Interviewer: The target is an archaeal DUF424 domain-containing protein, with this sequence: MSWFFIKLHTSPNGVVLAVCDAELLGKTIEAEDGLKLEVSEKFYGGEKVDEEELIRLLSEASFSNLLGEKAVKIAIDNGFAHPNSVISFGGVPHLIIMHL

The starting binder is a nanobody, numbered sequentially along its chain: QVQLAESGGGLVQAGGSLRLSCAASGRDFSTYLMGWFRQAPGKERDFVAGIQAFPESTYYADSVKGRFTITRDNYKNTLYLQMDSLKPEDTAVYYCKGYIFNIRTQKFEDVWGQGTLVTVSS

Backbone model:
Amino acid sequence: MSWFFIKLHTSPNGVVLAVCDAELLGKTIEAEDGLKLEVSEKFYGGEKVDEEELIRLLSEASFSNLLGEKAVKIAIDNGFAHPNSVISFGGVPHLIIMHL
Amino acid sequence: QVQLAESGGGLVQAGGSLRLSCAASGRDFSTYLMGWFRQAPGKERDFVAGIQAFPESTYYADSVKGRFTITRDNYKNTLYLQMDSLKPEDTAVYYCKGYIFNIRTQKFEDVWGQGTLVTVSS
């Protein structure tokens, strides 16, 4: 059973859903060139949800920011984004989904 | 599409200061993570400093801690590197790098600037 942290951010332009694999929260990911990305609790650190709830939330969001192999795979497997939209940062998949 | 342009390099005496700028230009992008790198003659490109949004966090190579300061102006989409107490070993071409979200393609991209030369004389 895979777990995810999600946080909803409300803006005038819609709802932004931030998602990361649960094990990533609070960690720092380092790219091979030395750049570091903190998986910030302020941005990703909301509620803990399972795969079924994540799929439901992805269907409702105007904008989704997904970080992690498991979260990104769920989005791809359920048709929310094409694999070509995924990029790797320090070996960790990172995906933005926008409904424009 | 997104372009990074460095400026502010030049010749300076050891112990002196320089401020480098990196202007990000283009349409439909958001900067997520930015950094400075440098390459001395005959060496590989090395990390100098990085800055992240949400929350804002800064990171420095050990060799520049306490001497260099990275900042950014989100309004101008400009990254800065304030270099104080410069040493001859800081001589290098300094490059700006961005981990930038392209809104139009919905992808993160690694973007490099062209570089600006800093020469520190003894």
């Amino acid at each position: 059973m895979s777990w995810f942290f999600i946080k909803l951010h409300t803006s005038p332009n819609g709802v932004v859903l931030a998602v990361c694999d649960a094990e990533l929260l609070g960690k720092t990911i380092e790219a091979e060139d030395g750049l570091k990305l903190e998986v910030s609790e302020k941005f990703y650190g909301g509620e803990k949800v399972d795969e079924e709830e994540l799929i439901r939330l992805l269907s409702e969001a105007s904008f989704s920011n997904l970080l992690g192999e498991k979260a990104v795979k769920i989005a791809i497997d359920n048709g929310f984004a094409h694999p070509n939209s995924v990029i790797s940062f320090g070996g960790v998949p990172h995906l933005i989904i926008m409904h424009l | 599409q997104v372009q990074l342009a460095e400026s502010g390099g030049g010749l300076v005496q050891a112990g002196g200061s320089l401020r480098l700028s990196c202007a990000a230009s283009g349409r439909d992008f958001s900067t997520y993570l930015m950094g400075w790198f440098r390459q001395a003659p005959g060496k590989e490109r090395d990390f100098v400093a990085g800055i992240q949004a949400f929350p804002e966090s800064t990171y420095y190579a050990d060799s520049v801690k306490g001497r260099f300061t990275i900042t950014r102006d989100n309004y101008k989409n400009t990254l800065y590197l304030q270099m104080d107490s410069l040493k001859p070993e800081d001589t290098a071409v300094y490059y700006c790098k961005g981990y930038i979200f392209n809104i139009r393609t919905q992808k993160f991209e690694d973007v490099w600037g062209q570089g600006t030369l800093v020469t520190v004389s003894s």

Designer: Every structure and binding outcome here comes from prediction, and none from measurement.

Interviewer: The first mutant has aspartate in place of Ser57, in the binder's CDR2. How does it fare?

Designer: It scores below the starting design, which remains the baseline. Ser57 forms a hydrogen bond with the target's Glu38, whereas the mutant has no reliably predicted binding arrangement. Aspartate would put one negative charge beside another, so repulsion is a plausible cause.

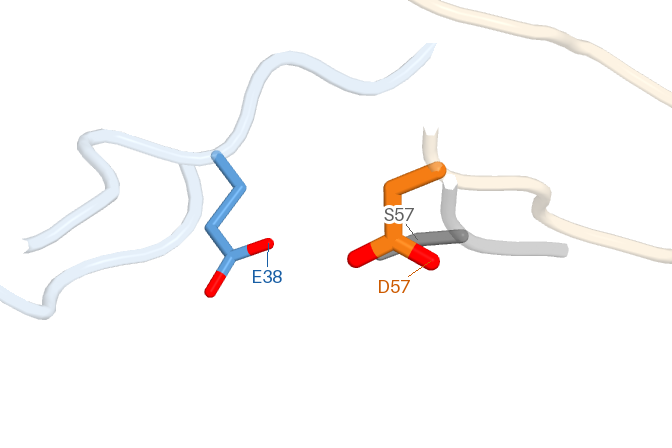
Aspartate in place of binder Ser57 near target Glu38, with the old side chain gray, the new one orange and the target's residues blue. Only one of the repeated predictions is pictured each time, with dashes for its possible hydrogen bonds; the text counts only contacts that most of the models share.

Interviewer: What about asparagine in place of Tyr99, in CDR3?

Designer: Predicted affinity decreases. The tyrosine rests against Ile87 and Phe89 of the target and hydrogen-bonds to its His94. With asparagine, the complex cannot be modelled with confidence. A short amide can form hydrogen bonds, but probably lacks the reach and surface to cover those hydrophobic residues.

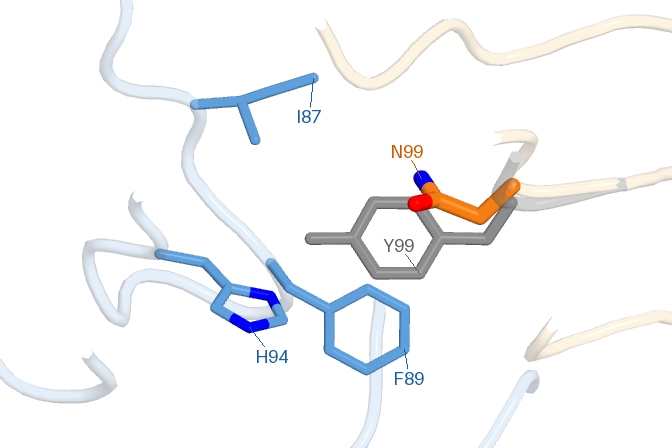
Asparagine in place of Tyr99, laid onto the earlier design's pose, with target Ile87, Phe89 and His94.

Interviewer: And isoleucine in place of that same Tyr99?

Designer: This also scores below the baseline, and again the binder's placement is uncertain. Isoleucine is hydrophobic, but has neither a flat ring nor a hydroxyl for the target's His94. Nonpolar character alone seems insufficient, and the tyrosine stays.

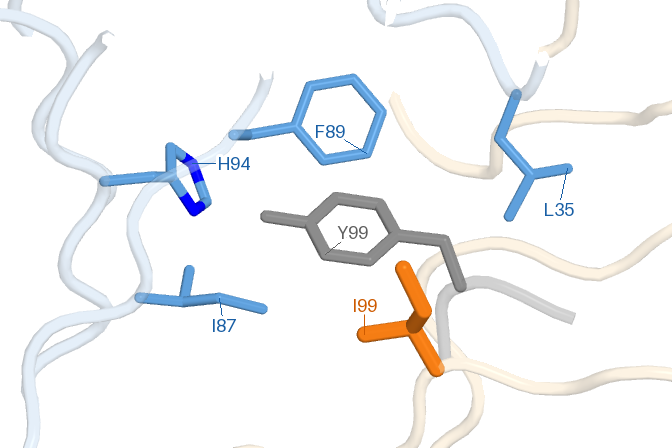
Isoleucine in place of Tyr99, with target Leu35, Ile87, Phe89 and His94.

Interviewer: In CDR1, what does tyrosine in place of Leu33 do?

Designer: The predicted effect is negative. The leucine fits against the target's Leu35, Lys36 and Phe89. No dependable pose emerges for the mutant, so I can only infer that a longer, rigid ring is hard to accommodate there. Leu33 is retained.

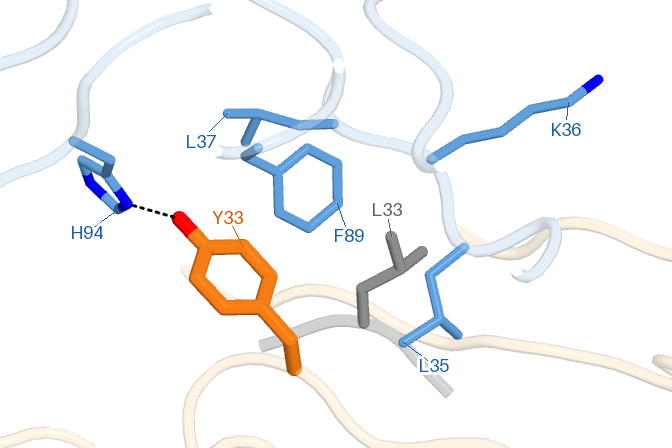
Tyrosine in place of Leu33, with target Leu35, Lys36, Leu37, Phe89 and His94.

Interviewer: Next is valine in place of Ala53, in CDR2.

Designer: Predicted affinity is much higher, and this mutant becomes the baseline. Neither alanine nor valine makes lasting contact with the target. Elsewhere, the binder's Tyr99 now packs against target His94, while its Tyr32 loses that histidine and its Gln52 loses target Leu37. These shifts do not clearly explain so large a gain. The branched side chain may help shape the loop, but that is conjecture.

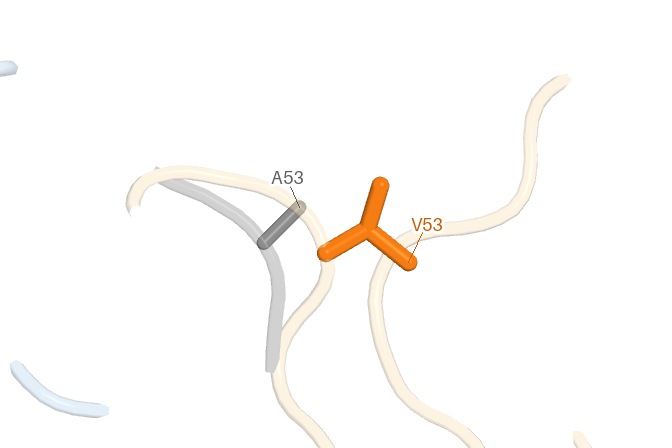
Valine in place of Ala53, with no target residue close enough to be drawn.

Interviewer: With Val53 carried forward, how does leucine in place of neighboring Phe54 compare?

Designer: It scores far below the baseline. The binder's phenylalanine lies against Phe43, in a helix of the target, and leucine keeps no consistent contact at all. The ring probably supplies reach and a broad face that the smaller side chain cannot, so Phe54 stays.

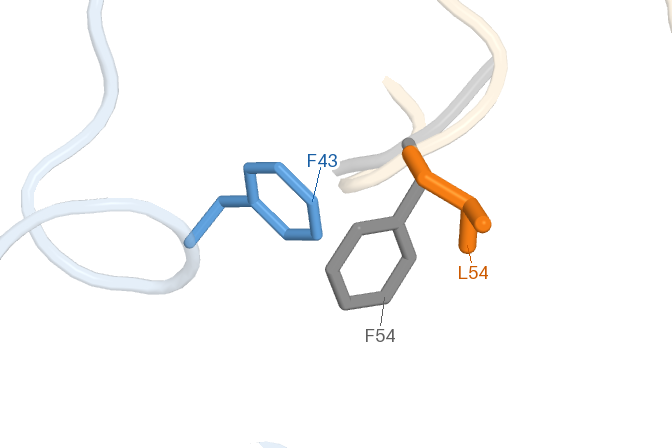
Leucine in place of Phe54, with target Phe43.

Interviewer: Back in CDR1, what happens with isoleucine in place of Ser30?

Designer: Predicted affinity increases. Serine has no stable partner on the target, whereas isoleucine reaches Phe63, on one of its strands. A larger nonpolar side chain can shield part of that ring from water, which likely accounts for the gain. Ile30 joins Val53 in the baseline.

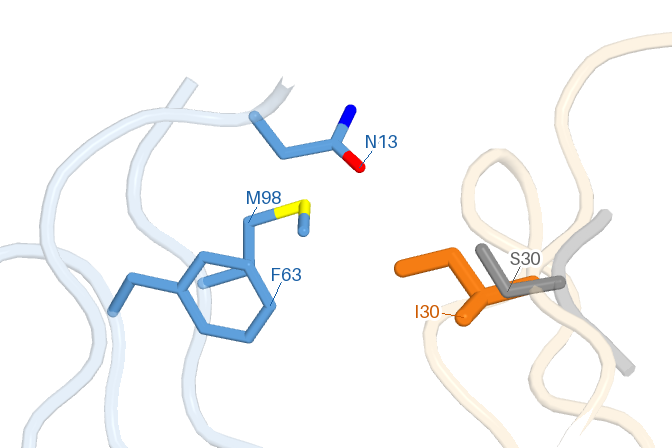
Isoleucine in place of Ser30, with target Asn13, Phe63 and Met98.

Interviewer: And isoleucine in place of Ser57, in CDR2?

Designer: Predicted affinity is about the same, so the change is not adopted. In this baseline, serine only grazes the target's Glu38, and isoleucine packs against it. The binder's Phe47 and Gln52 gain contacts with target Leu35 and Leu37, respectively. However, its Leu33 loses target Lys36, and its Phe37 and Tyr59 both lose Leu35. These may cancel out. Considering the aspartate too, the position seems to tolerate extra bulk better than negative charge.

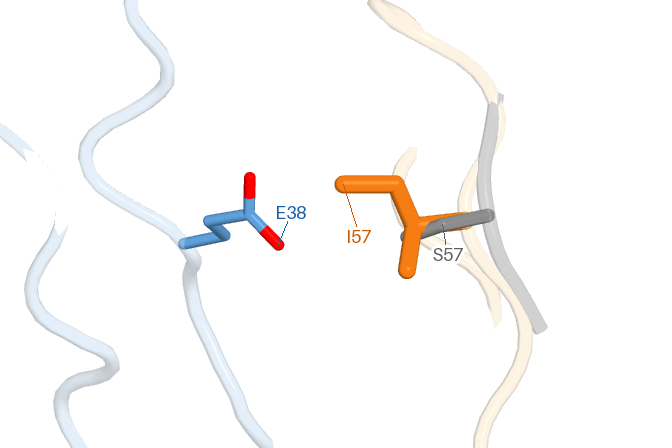
Isoleucine in place of Ser57, with target Glu38.

Interviewer: What comes of histidine in place of Phe108, in CDR3?

Designer: That is computed to be strongly unfavorable, and the baseline stands. Phenylalanine packs against the target's Ile87, His94 and Ile96. Histidine keeps those partners and adds a hydrogen bond to the backbone of target Ser85. Other contacts appear elsewhere, though the binder's Lys97 loses target Leu35. My inference is that burying a polar ring against isoleucines costs more than the hydrogen bond repays.

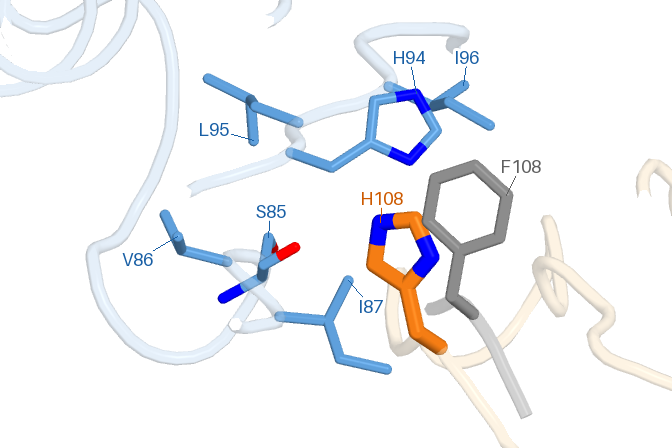
Histidine in place of Phe108, with target Ser85, Val86, Ile87, His94, Leu95 and Ile96.

Interviewer: How about lysine in place of Tyr59, in CDR2?

Designer: Predicted affinity decreases sharply. Tyrosine lies along a target strand, touching Leu35 and Lys36 and hydrogen-bonding to the backbone of Lys36. The new lysine retains only the packing with Lys36, and brings a like charge close to it. Gains elsewhere, including a hydrogen bond from binder Ser57 to target Glu38, apparently cannot compensate. Tyr59 is kept.

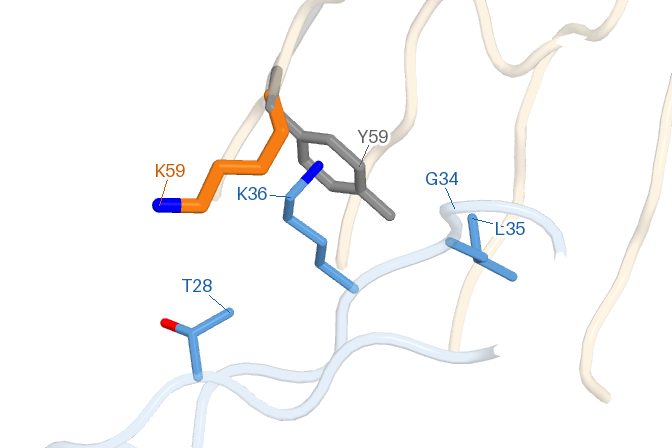
Lysine in place of Tyr59, with target Thr28, Gly34, Leu35 and Lys36.

Interviewer: Returning to CDR1, how does methionine in place of Leu33 do?

Designer: It scores well below the baseline. Both side chains touch the target's Lys36, Leu37 and Phe89, so their own partners do not explain the drop. The binder's Tyr32 and Ser57 gain contacts, but its Tyr59 loses both target Leu35 and the backbone hydrogen bond to Lys36. Since tyrosine also fares poorly at position 33, leucine's compact, branched shape may be what seats the binder against this strand.

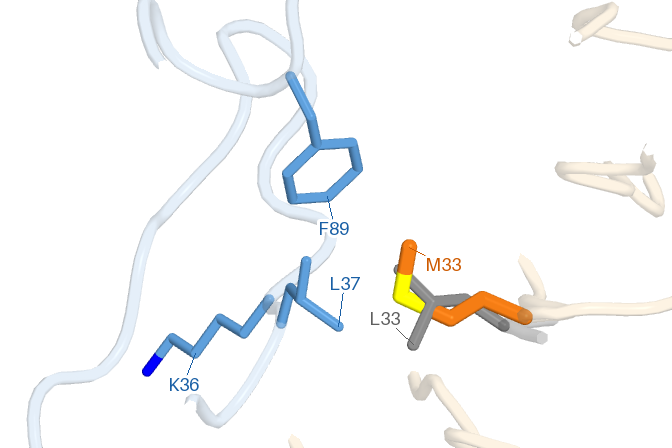
Methionine in place of Leu33, with target Lys36, Leu37 and Phe89.

Interviewer: And methionine in place of Tyr99, in CDR3?

Designer: The predicted effect is strongly negative. In the baseline, tyrosine packs against the target's Ile87, Phe89 and His94, and hydrogen-bonds to the histidine. Methionine holds on to Phe89 alone. The binder's Tyr32 picks up target Ile96, while its Leu33 loses Leu37. A slender, flexible chain seems unable to span the patch as tyrosine does.

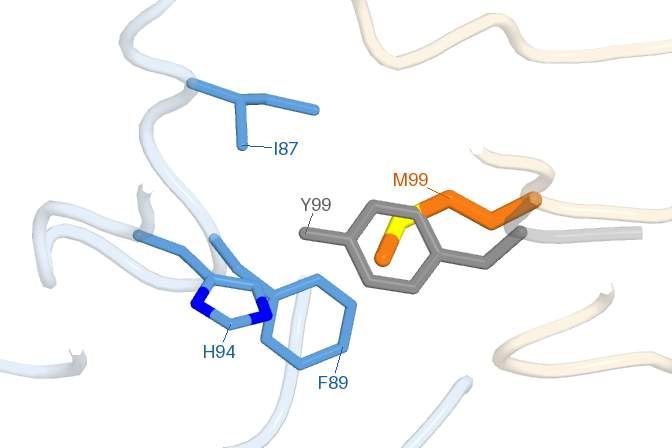
Methionine in place of Tyr99, with target Ile87, Phe89 and His94.

Interviewer: What about phenylalanine in place of Tyr99, which removes only the hydroxyl?

Designer: Predicted affinity is far lower. The ring still meets the target's Ile87 and Phe89, but both the packing and the hydrogen bond with His94 disappear. The binder's Tyr32 now touches that histidine and hydrogen-bonds to target Asn65, apparently without making up the loss. Together, the changes at position 99 suggest that it needs a hydroxyl held at the end of a ring. Tyrosine remains.

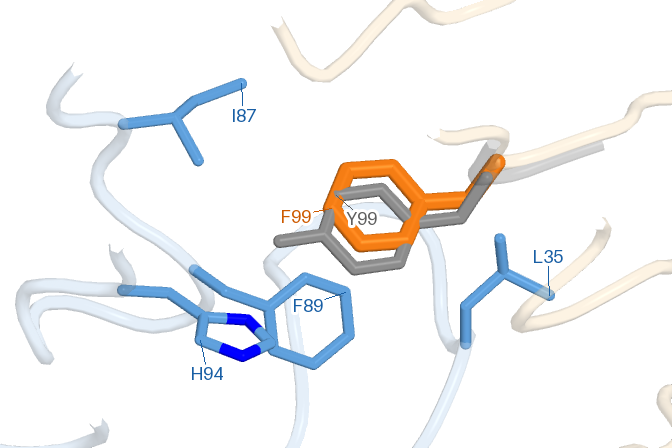
Phenylalanine in place of Tyr99, with target Leu35, Ile87, Phe89 and His94.

Interviewer: In CDR2, what is the result of threonine in place of Pro55?

Designer: It is computed to be highly unfavorable. Proline sits against the target's Ser40 and Lys42, where a loop runs into a helix, and threonine hardly reaches either. Binder Ser57 gains a hydrogen bond to target Glu38, but that does not rescue the mutant. Proline also restricts the backbone, so it may hold CDR2 in a suitable shape. It stays in the baseline.

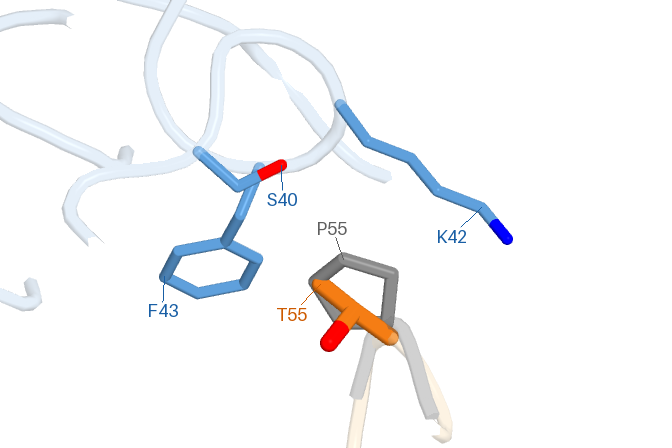
Threonine in place of Pro55, with target Ser40, Lys42 and Phe43.

Interviewer: How does leucine in place of Phe108, in CDR3, compare?

Designer: It scores above the baseline and is carried forward. Leucine preserves the phenylalanine's contacts with target Ile87, His94 and Ile96, and adds Leu95. The binder's Tyr32 also gains target Ile96, and its Phe101 gains Met98. Unlike histidine, leucine is fully nonpolar, and it may nestle against these strands more closely than a flat ring can.

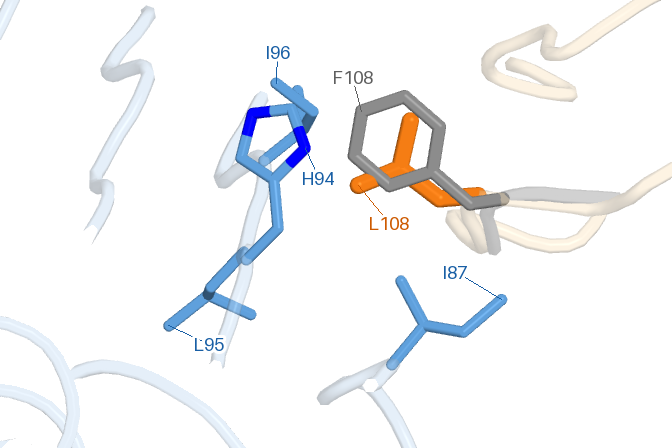
Leucine in place of Phe108, with target Ile87, His94, Leu95 and Ile96.

Interviewer: And valine in place of that new Leu108?

Designer: Predicted affinity decreases greatly, so leucine stays. Valine still touches the target's Ile87 and Ile96, but no longer His94 or Leu95. The binder's Tyr32 gains packing and a hydrogen bond with His94, while Tyr99 loses its own hydrogen bond to it. Binder Leu33 trades target Leu37 for Leu35, and Lys97 loses Leu35. Valine is one carbon shorter, and probably leaves the site underfilled.

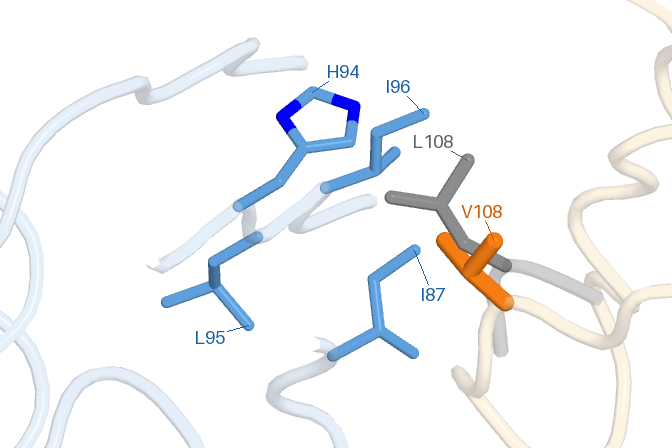
Valine in place of Leu108, with target Ile87, His94, Leu95 and Ile96.

Interviewer: Which design is best overall?

Designer: The one with isoleucine in place of Ser30, valine in place of Ala53 and leucine in place of Phe108. It scores far above the start, and its interface is predicted with confidence. Its sequence is: QVQLAESGGGLVQAGGSLRLSCAASGRDFITYLMGWFRQAPGKERDFVAGIQVFPESTYYADSVKGRFTITRDNYKNTLYLQMDSLKPEDTAVYYCKGYIFNIRTQKLEDVWGQGTLVTVSS

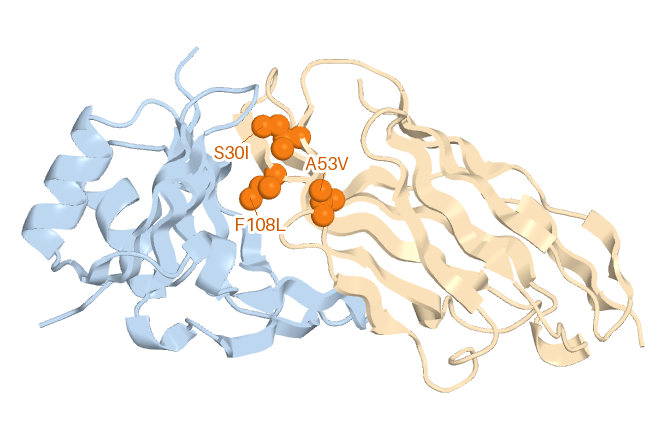
The whole final complex, with the target pale blue, the binder pale orange and the side chains that differ from the start as orange spheres.

Interviewer: What does this target want from a binder?

Designer: The predictions favor closely fitted hydrophobic side chains along its strands, supported by well-placed hydrogen bonds. In CDR3, that means tyrosine at 99, covering target Ile87 and Phe89 and bonding to His94, and leucine at 108, reaching Ile87 and His94 through Ile96. In CDR1, they favor leucine at 33 against target Lys36, Leu37 and Phe89, and isoleucine at 30 against Phe63.

In CDR2, they favor phenylalanine at 54 for target Phe43, proline at 55 for Ser40 and Lys42, and tyrosine at 59 for Leu35 and the Lys36 backbone. Valine is preferred to alanine at 53, despite having no steady target contact. The final model also retains a salt bridge from binder Lys97 to target Asp33, and packing of binder Phe101 and Ile103 on target Met98, though no mutant tests these.

They disfavor like charges beside the target's Glu38 or Lys36, a polar or undersized residue at binder position 108, and loss of the hydroxyl at 99. Even changes that look conservative at 33, 54 and 99 carry large predicted costs, so hydrophobic character needs to come with a matching shape.